# Editing a minibinder against a YdcF family protein

The target is a YdcF family protein from the Terrabacteria group, possibly a single domain of it.

Target sequence: MKVAVILGYRLNDDGTMAKRLVERLNLTLELIKELNPDRVILSGGVANPLAKVSEAQRMEEYLVAKGVNPASLIKEEQSLTTAQNARFSVPIAKALKADTIVVCSSIEHFTEYPYNIINYFRQEIGPDQITLMTYTKTTSTTRND

Starting binder, 63 residues: MYTKIIKARRKKTGEIVFFKGDKNDIFESFDEKGNKLENIQYKMSKKLAILLIRKYGFEVLSD

The predicted pose of the binder on its target:
């Protein structure tokens, strides 16, 4: 059982997705094609109260519009922080009997202070024998890679 | 299987760790004896993997 967890990003005040979130969802489409996860958790609540909609809801709408099977998608809508993304998504993955959790976000989310995605997910996995895979890609094929 | 190797030193302990990547840019960590250290896979380019491990307290010795 391979379960992906896609980390959200704060929505614009009008409820639309920021460019960074759209880029993460395009990366998610690559992840699905390349790794074929059994289930995909869309993790993000209403961190911007002006948006009045969860990040997970907008993420689901985008992926379904791109042809992702909605039965593969699970919304996690309680998270307001990156630490909560792990806290609320890892129990869902454990209930699904995941042996692998693939956490997906853009590279700056993995490296920028104060985020510590790997440690947040490692802490929630605990002693369980679950492989953590971090998934990110550069799109720099025409510029600097 | 592994086509890419990052040799690193954990700054706090001096421990030598090898991050080895395959052709699909999946990196894993190993000790000097070849034992896998953690149940973590890094699916990213070698350049990004170097950036990430530096943020997690490693000094890159060779790549």
């Amino acid at each position: 059982m391979k379960v992906a967890v896609i980390l959200g990003y704060r929505l614009n005040d009008d409820g639309t997705m920021a460019k960074r979130l759209v880029e993460r969802l395009n990366l998610t489409l690559e992840l699905i094609k390349e790794l074929n996860p059994d289930r995909v958790i869309l993790s993000g609540g209403v961190a911007n109260p002006l948006a009045k909609v969860s990040e997970a809801q907008r993420m689901e709408e985008y992926l379904v519009a791109k042809g992702v099977n909605p039965a593969s998608l699970i919304k996690e809508e309680q998270s307001l922080t990156t630490a909560q993304n792990a806290r609320f998504s890892v129990p869902i993955a454990k209930a699904l009997k995941a042996d692998t959790i693939v956490v997906c976000s853009s590279i700056e989310h993995f490296t920028e202070y104060p985020y510590n995605i790997i440690n947040y997910f490692r802490q929630e996995i605990g002693p369980d024998q679950i492989t953590l895979m971090t998934y990110t890609k550069t799109t720099s094929t025409t510029r600097n890679d | 299987m592994y086509t890419k190797i990052i040799k690193a030193r954990r700054k706090k302990t001096g421990e030598i760790v090898f991050f080895k990547g395959d052709k699909n840019d999946i990196f894993e960590s190993f000790d000097e004896k070849g034992n896998k250290l953690e149940n973590i896979q890094y699916k990213m380019s070698k350049k990004l993997a170097i950036l990430l491990i530096r943020k997690y307290g490693f000094e890159v010795l060779s790549d």

The target's site combines a strand, Thr131 to Tyr135, with neighboring loops and a helical surface bearing Ile107, Phe110, Thr111 and Ile118. The binder pairs its fourth strand with the target strand and lays its helix against that surface.

All structures and outcomes here come from computation, not experiment. Each variant is made from, and compared with, the best design so far, called the reference.

## Lys43Thr + Lys55His

Against the starting design, Lys43Thr + Lys55His is predicted to give a far poorer binder. Binder Lys43 forms a salt bridge with target Glu34 and lies against Met133 and Tyr135, while binder Lys55 touches target Thr111. The variant cannot be placed reliably. Threonine probably lacks the reach for those contacts, but either edit could be responsible.

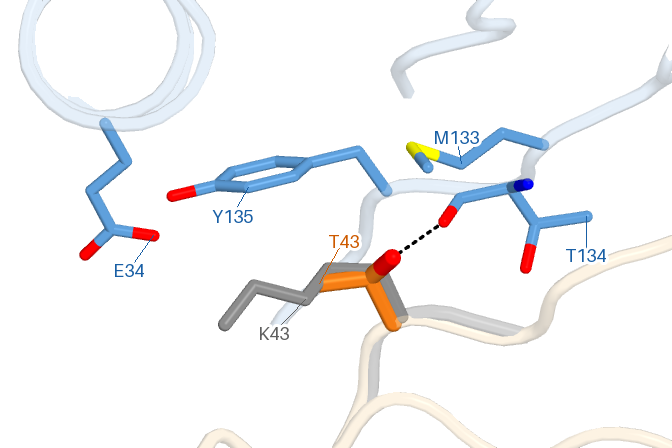
Lys43Thr beside target Glu34, Met133 and Tyr135, with the old side chain gray, the new one orange and target residues blue. Throughout, dashed lines are the polar contacts of just the one model drawn; some don't hold up in repeat predictions, and the text doesn't count them.

## Tyr42Asn + Leu48Asp

With Tyr42Asn + Leu48Asp, the binder is predicted to outperform the reference. Strand position 42 trades packing against target Ile118 for a hydrogen bond to target Thr134. In the binder's helix, Asp48 keeps leucine's contact with target Ile107 and adds a hydrogen bond to target Thr138, suggesting that a polar group suits this spot. Binder Lys55 also gains hydrogen bonds to the target backbone. Both edits carry forward.

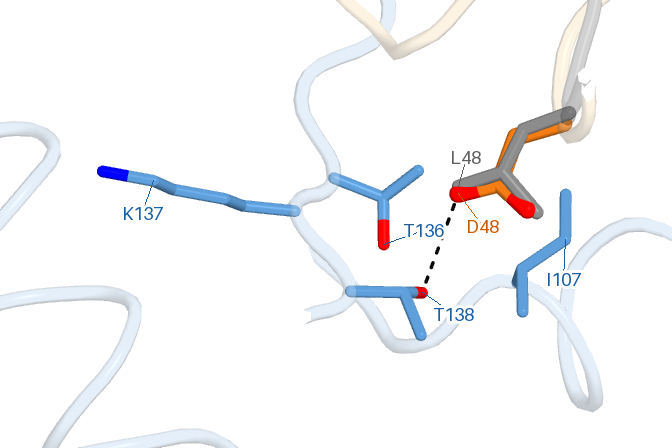
Leu48Asp beside target Ile107 and Thr138.

## Lys43Asn + Met44Tyr

In this binder, Lys43Asn + Met44Tyr sharply reduces predicted binding. No dependable bound arrangement emerges. Asparagine cannot reproduce the salt bridge to target Glu34, and tyrosine may fit poorly where flexible Met44 of the binder meets target Thr136.

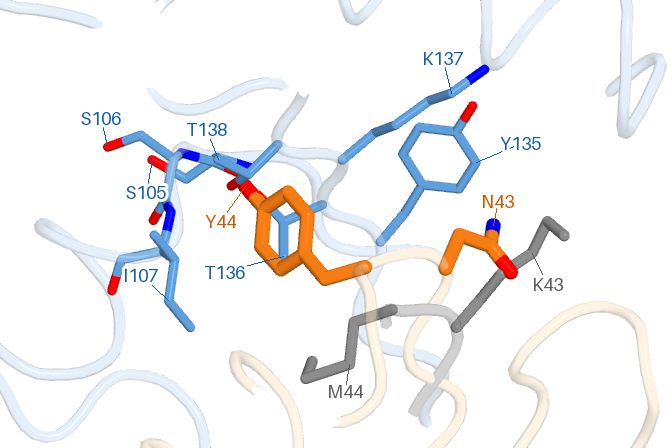
Lys43Asn + Met44Tyr, laid onto the reference pose, near target Ile107, Tyr135 and Thr136.

## Glu38Asp + Asn42Phe

Glu38Asp + Asn42Phe tightens the binder's predicted hold on the target. Shortening loop residue 38 loses its salt bridge to target Arg122, while Phe42 gives up the hydrogen bond to target Thr134 and restores packing against Ile118. Nearby, binder Asn39 switches its hydrogen bond from target Thr131 to Gln129, and binder Met44 reaches target Thr134. Covering the nonpolar isoleucine plausibly outweighs the losses, although neither edit is tested alone. Both join the reference.

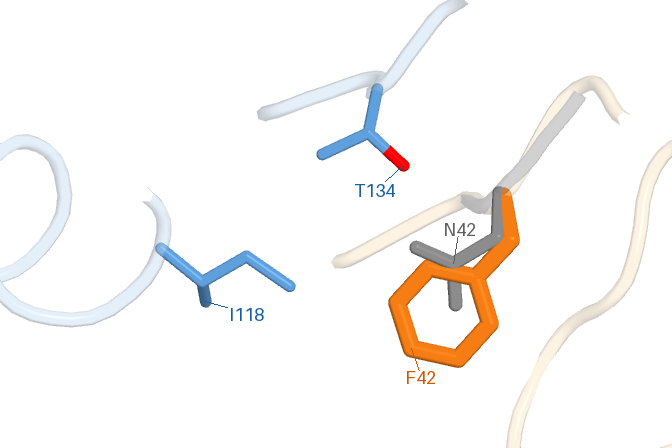
Asn42Phe beside target Ile118 and Thr134.

## Ile40Phe

Ile40Phe is predicted to leave a much poorer binder than the reference. Ile40, on the binder's strand, rests against target Arg122, and the variant has no trustworthy placement. The aromatic ring may be too bulky for this space.

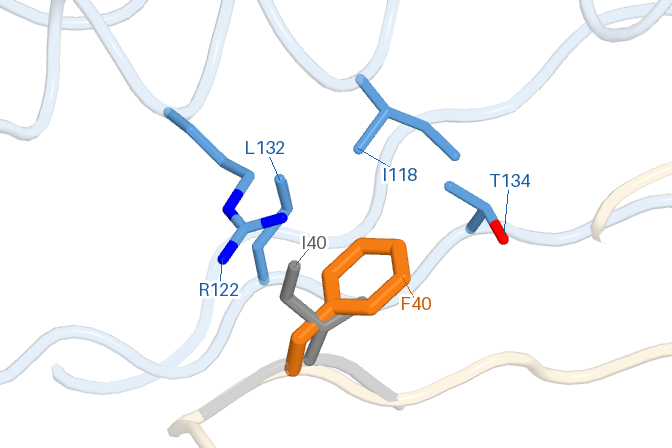
Ile40Phe near target Ile118, Arg122 and Leu132.

## Gln41Glu + Phe42Tyr

With Gln41Glu + Phe42Tyr, the modelled binder underperforms the reference. Glu41 preserves the strand pairing and the packing against target Thr131 and Met133, but Tyr42 only grazes target Ile118 and Thr134. The cost could come from weaker ring packing, the new charge, or both.

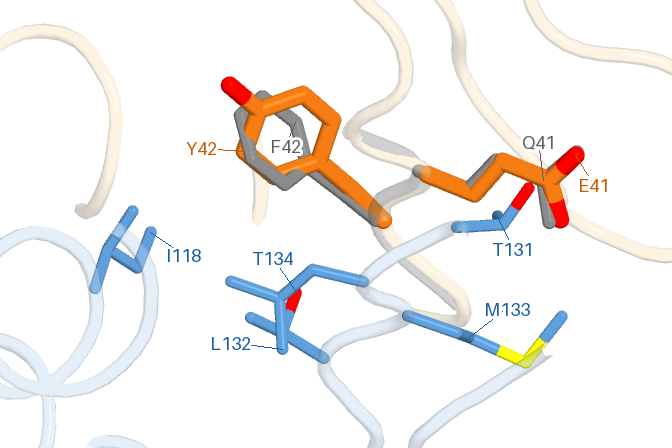
Gln41Glu + Phe42Tyr beside target Ile118 and Thr131 to Thr134.

## Asn39Glu + Asp48Asn

Asn39Glu + Asp48Asn reduces predicted binding. Glu39 keeps the backbone pairing with target Leu132 but loses the hydrogen bond to Gln129. Asn48 still touches target Ile107, but bonds to the backbone of target Lys137 in place of Thr138. Either change in hydrogen bonding may contribute.

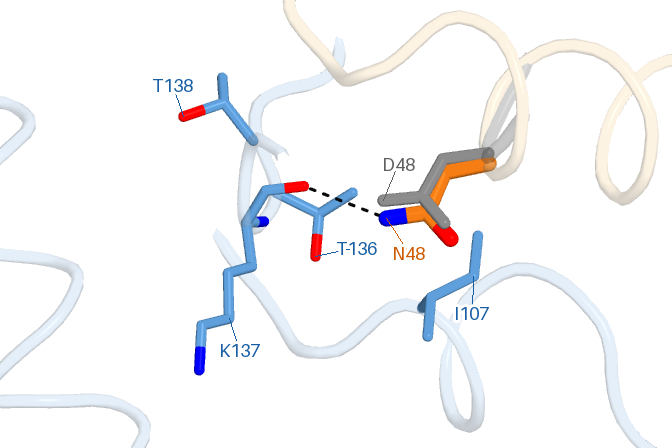
Asp48Asn beside target Ile107, Lys137 and Thr138.

## Asp48Gly + Leu51Glu

Asp48Gly + Leu51Glu leaves the computed hold far looser. Gly48 loses the contacts with target Ile107 and Thr138, and glycine tends to destabilize helices. Binder Leu51 only brushes target Ile107 and Thr111, and its replacement brings a charge near that isoleucine with no evident partner.

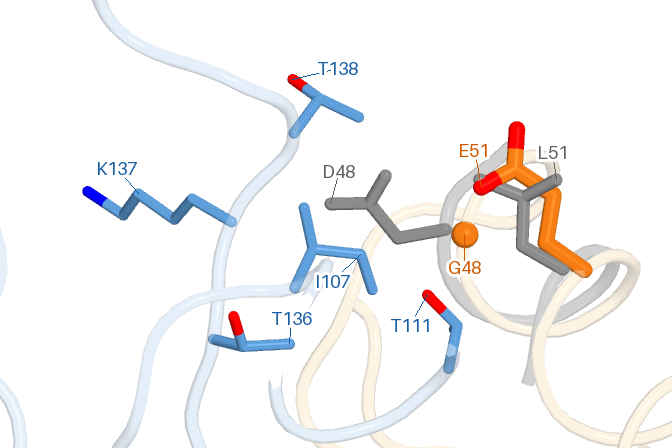
Asp48Gly + Leu51Glu near target Ile107, Thr111 and Thr138.

## Lys55Ile + Tyr56Lys

Against the reference, Lys55Ile + Tyr56Lys is expected to make a far weaker binder. Ile55 still touches target Thr111, but its hydrocarbon side chain cannot bond to the backbone of Glu112 and Tyr115. Lys56 keeps a hydrogen bond to target Asn116, yet loses tyrosine's packing and backbone bonds around target Ile118. Both sets of losses may matter.

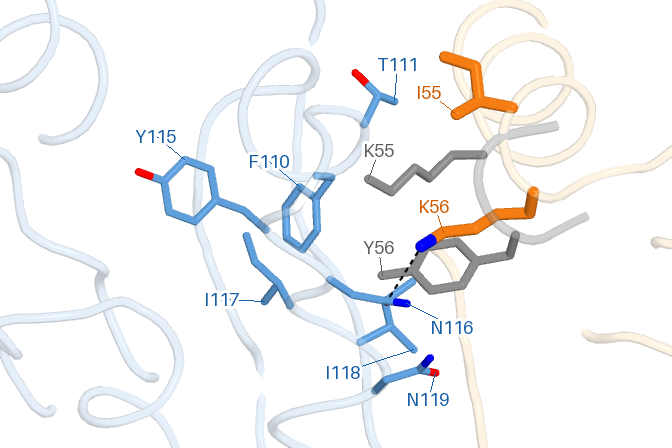
Lys55Ile + Tyr56Lys near target Thr111, Tyr115, Asn116 and Ile118.

## Asp48Val + Leu52Lys

With Asp48Val + Leu52Lys, the binder is predicted to fall far behind the reference. Its position on the target is uncertain. Valine's side chain cannot hydrogen-bond to target Thr138, and lysine puts a charge where binder Leu52 covers the target's nonpolar Phe110 and Ile118, probably a costly place to bury one.

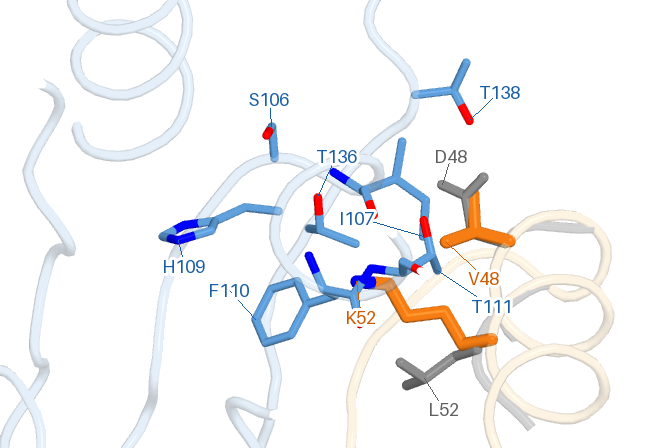
Asp48Val + Leu52Lys, laid onto the reference pose, near target Ile107, Phe110 and Thr138.

## Leu52Phe

In this binder, Leu52Phe greatly reduces predicted binding. The ring retains target Phe110 and Ile118 and also reaches Ile107, Thr111 and Thr136. However, binder Lys43 loses its salt bridge and its backbone bond to target Thr136, and binder Met44 leaves target Thr134. The extra bulk seems to buy local contact at the expense of the neighboring strand's fit.

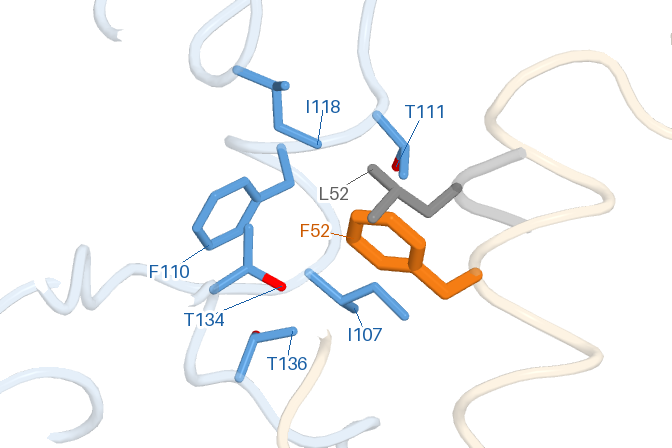
Leu52Phe among target Ile107, Phe110, Thr111 and Ile118.

## Asn39Thr + Leu52Arg

Asn39Thr + Leu52Arg leaves the predicted grip much weaker. No reliable complex is available to explain why. Arginine brings both bulk and charge toward target Phe110 and Ile118, while threonine may not reach target Gln129 as asparagine does.

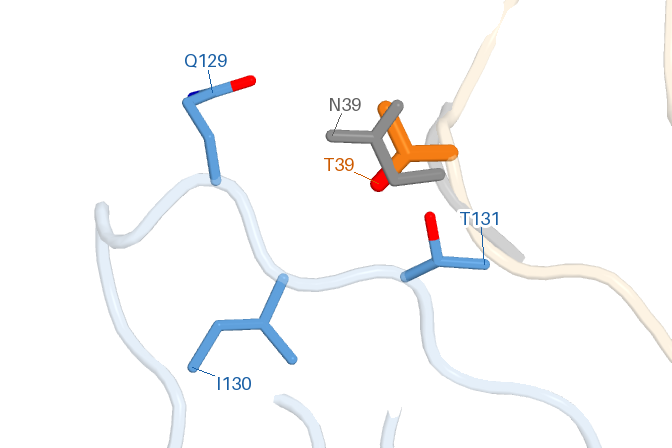
Asn39Thr, laid onto the reference pose, near target Gln129 to Thr131.

## Asn39Glu + Asp48Met

Asn39Glu + Asp48Met is predicted to give a far poorer binder. The edits replace the side chains that bond to target Gln129 and Thr138, and no convincing placement results. The earlier Glu39 variant with Asn48 suffers less, which suggests that position 48 prefers a short polar residue.

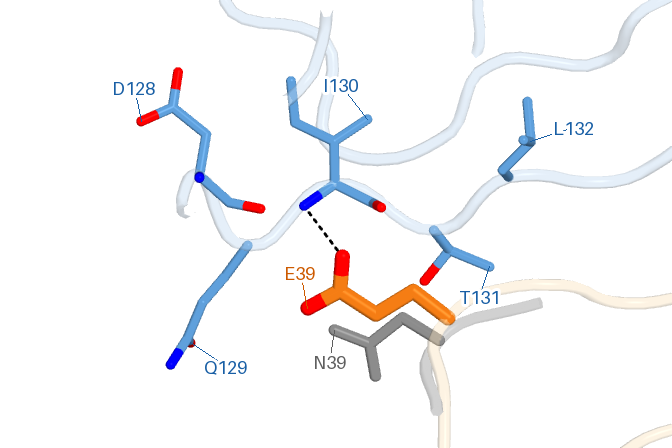
Asn39Glu beside target Asp128 to Leu132.

## Asn39Thr

With Asn39Thr alone, the modelled binder underperforms the reference by a wide margin. Backbone pairing with target Leu132 survives, but the hydrogen bond to Gln129 goes. Farther away, binder Asp48 loses its bonds to target Thr138 and binder Met44 leaves target Thr134, so this loop edit may shift how the whole binder sits.

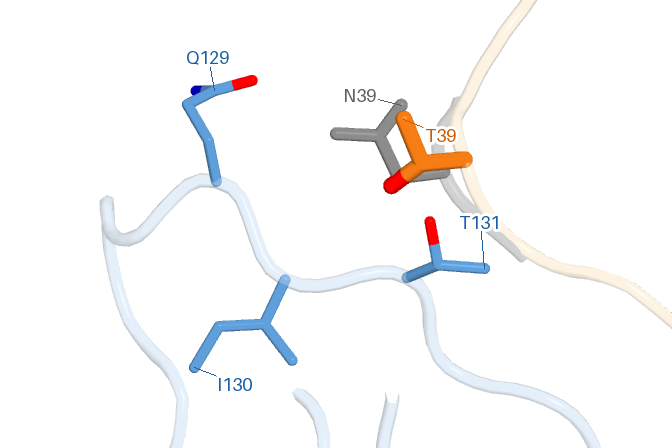
Asn39Thr beside target Gln129, Ile130 and Thr131.

## Ile40Leu + Lys43Tyr

Ile40Leu + Lys43Tyr strongly reduces computed binding. The binder settles differently: residue 40 moves from target Arg122 to target Leu35, Met133 and Tyr135, while residue 43 leaves target Glu34, Met133 and Tyr135 for Ile118 and Thr134. These contacts apparently cannot replace the salt bridge and backbone pairing of binder Lys43.

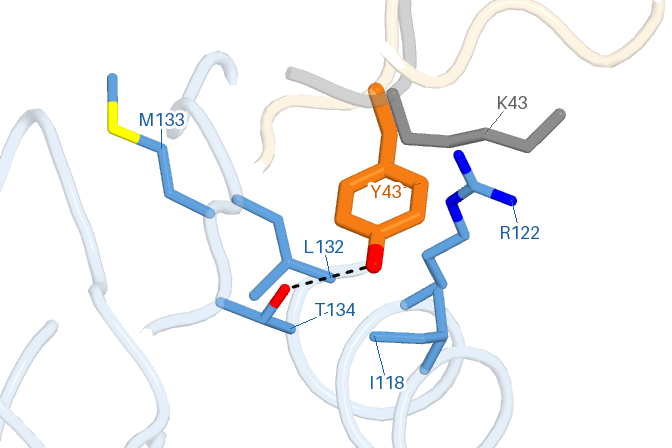
Lys43Tyr, with the old binder laid onto the new pose, near target Ile118 and Thr134.

## Lys55Asn

Lys55Asn leaves the predicted hold about as it was. Asparagine stays against target Thr111 and bonds to its backbone in place of those of Glu112 and Tyr115. Some contacts shift or vanish elsewhere, but a shorter polar residue appears tolerable here. The reference keeps Lys55.

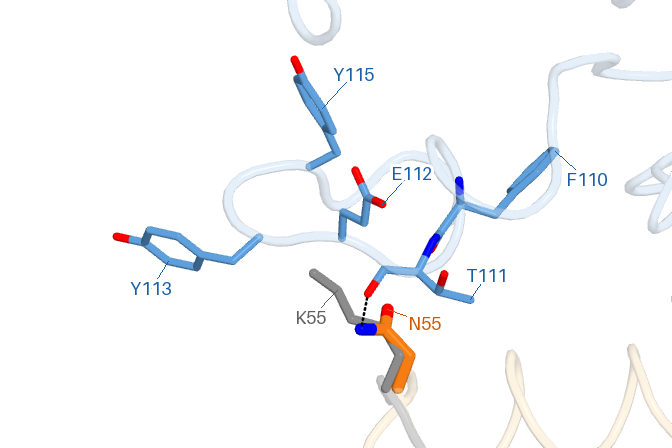
Lys55Asn beside target Thr111, Glu112 and Tyr115.

## Tyr56Gln

Against the reference, Tyr56Gln is predicted to make a better binder. Glutamine keeps the hydrogen bond to target Asn116 and the packing against Ile118, though not tyrosine's backbone bonds. Binder Asp48, Leu51 and Leu52 gain packing against target Thr138, Ile107 and Thr111, respectively. The slimmer side chain may let the helix seat better, even though binder Leu52 leaves target Ile118 and binder Lys43 loses its backbone bond to target Thr136. The edit is kept.

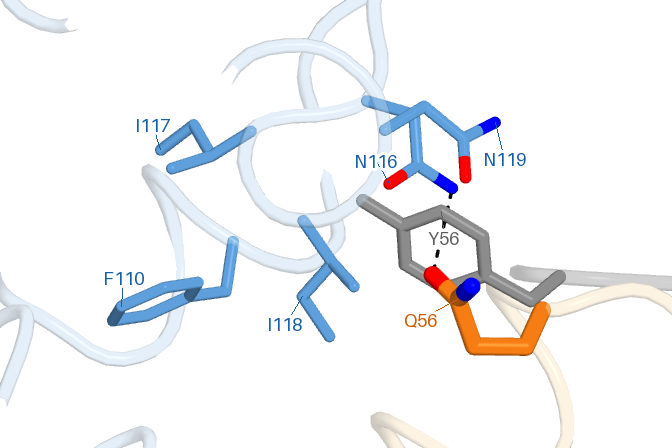
Tyr56Gln beside target Phe110, Asn116 and Ile118.

## What this target wants from a binder

The best design carries Glu38Asp + Tyr42Phe + Leu48Asp + Tyr56Gln. It is predicted to bind far better than the start, with a confidently modelled interface.

Final sequence: MYTKIIKARRKKTGEIVFFKGDKNDIFESFDEKGNKLDNIQFKMSKKDAILLIRKQGFEVLSD

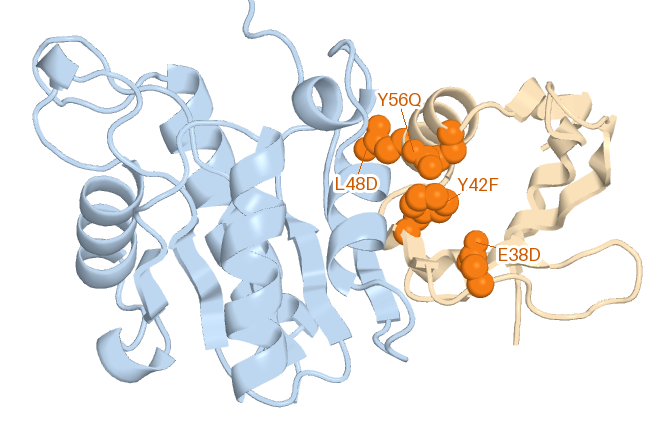
The final complex, with the target pale blue, the binder pale orange and side chains that differ from the start as orange spheres.

The predictions favor backbone pairing of binder Asn39, Gln41 and Lys43 with target Leu132 and Thr134. Along this stretch, they favor isoleucine at binder position 40 against target Arg122, phenylalanine at 42 over target Ile118, and a long lysine at 43 across target Met133 and Tyr135. Every variant replacing Asn39 or Lys43 fares worse, although the final model shows neither the bond to target Gln129 nor the salt bridge to target Glu34.

On the binder's helix, they favor leucines at 51 and 52 against target Ile107 and Phe110, flanked by polar residues: aspartate at 48 for target Thr138, lysine or asparagine at 55 for the target backbone, and glutamine at 56 for target Asn116.

They disfavor phenylalanine at binder positions 40 and 52 and threonine at 39. Paired edits also caution against positive charge at 52, and glycine or nonpolar residues at 48.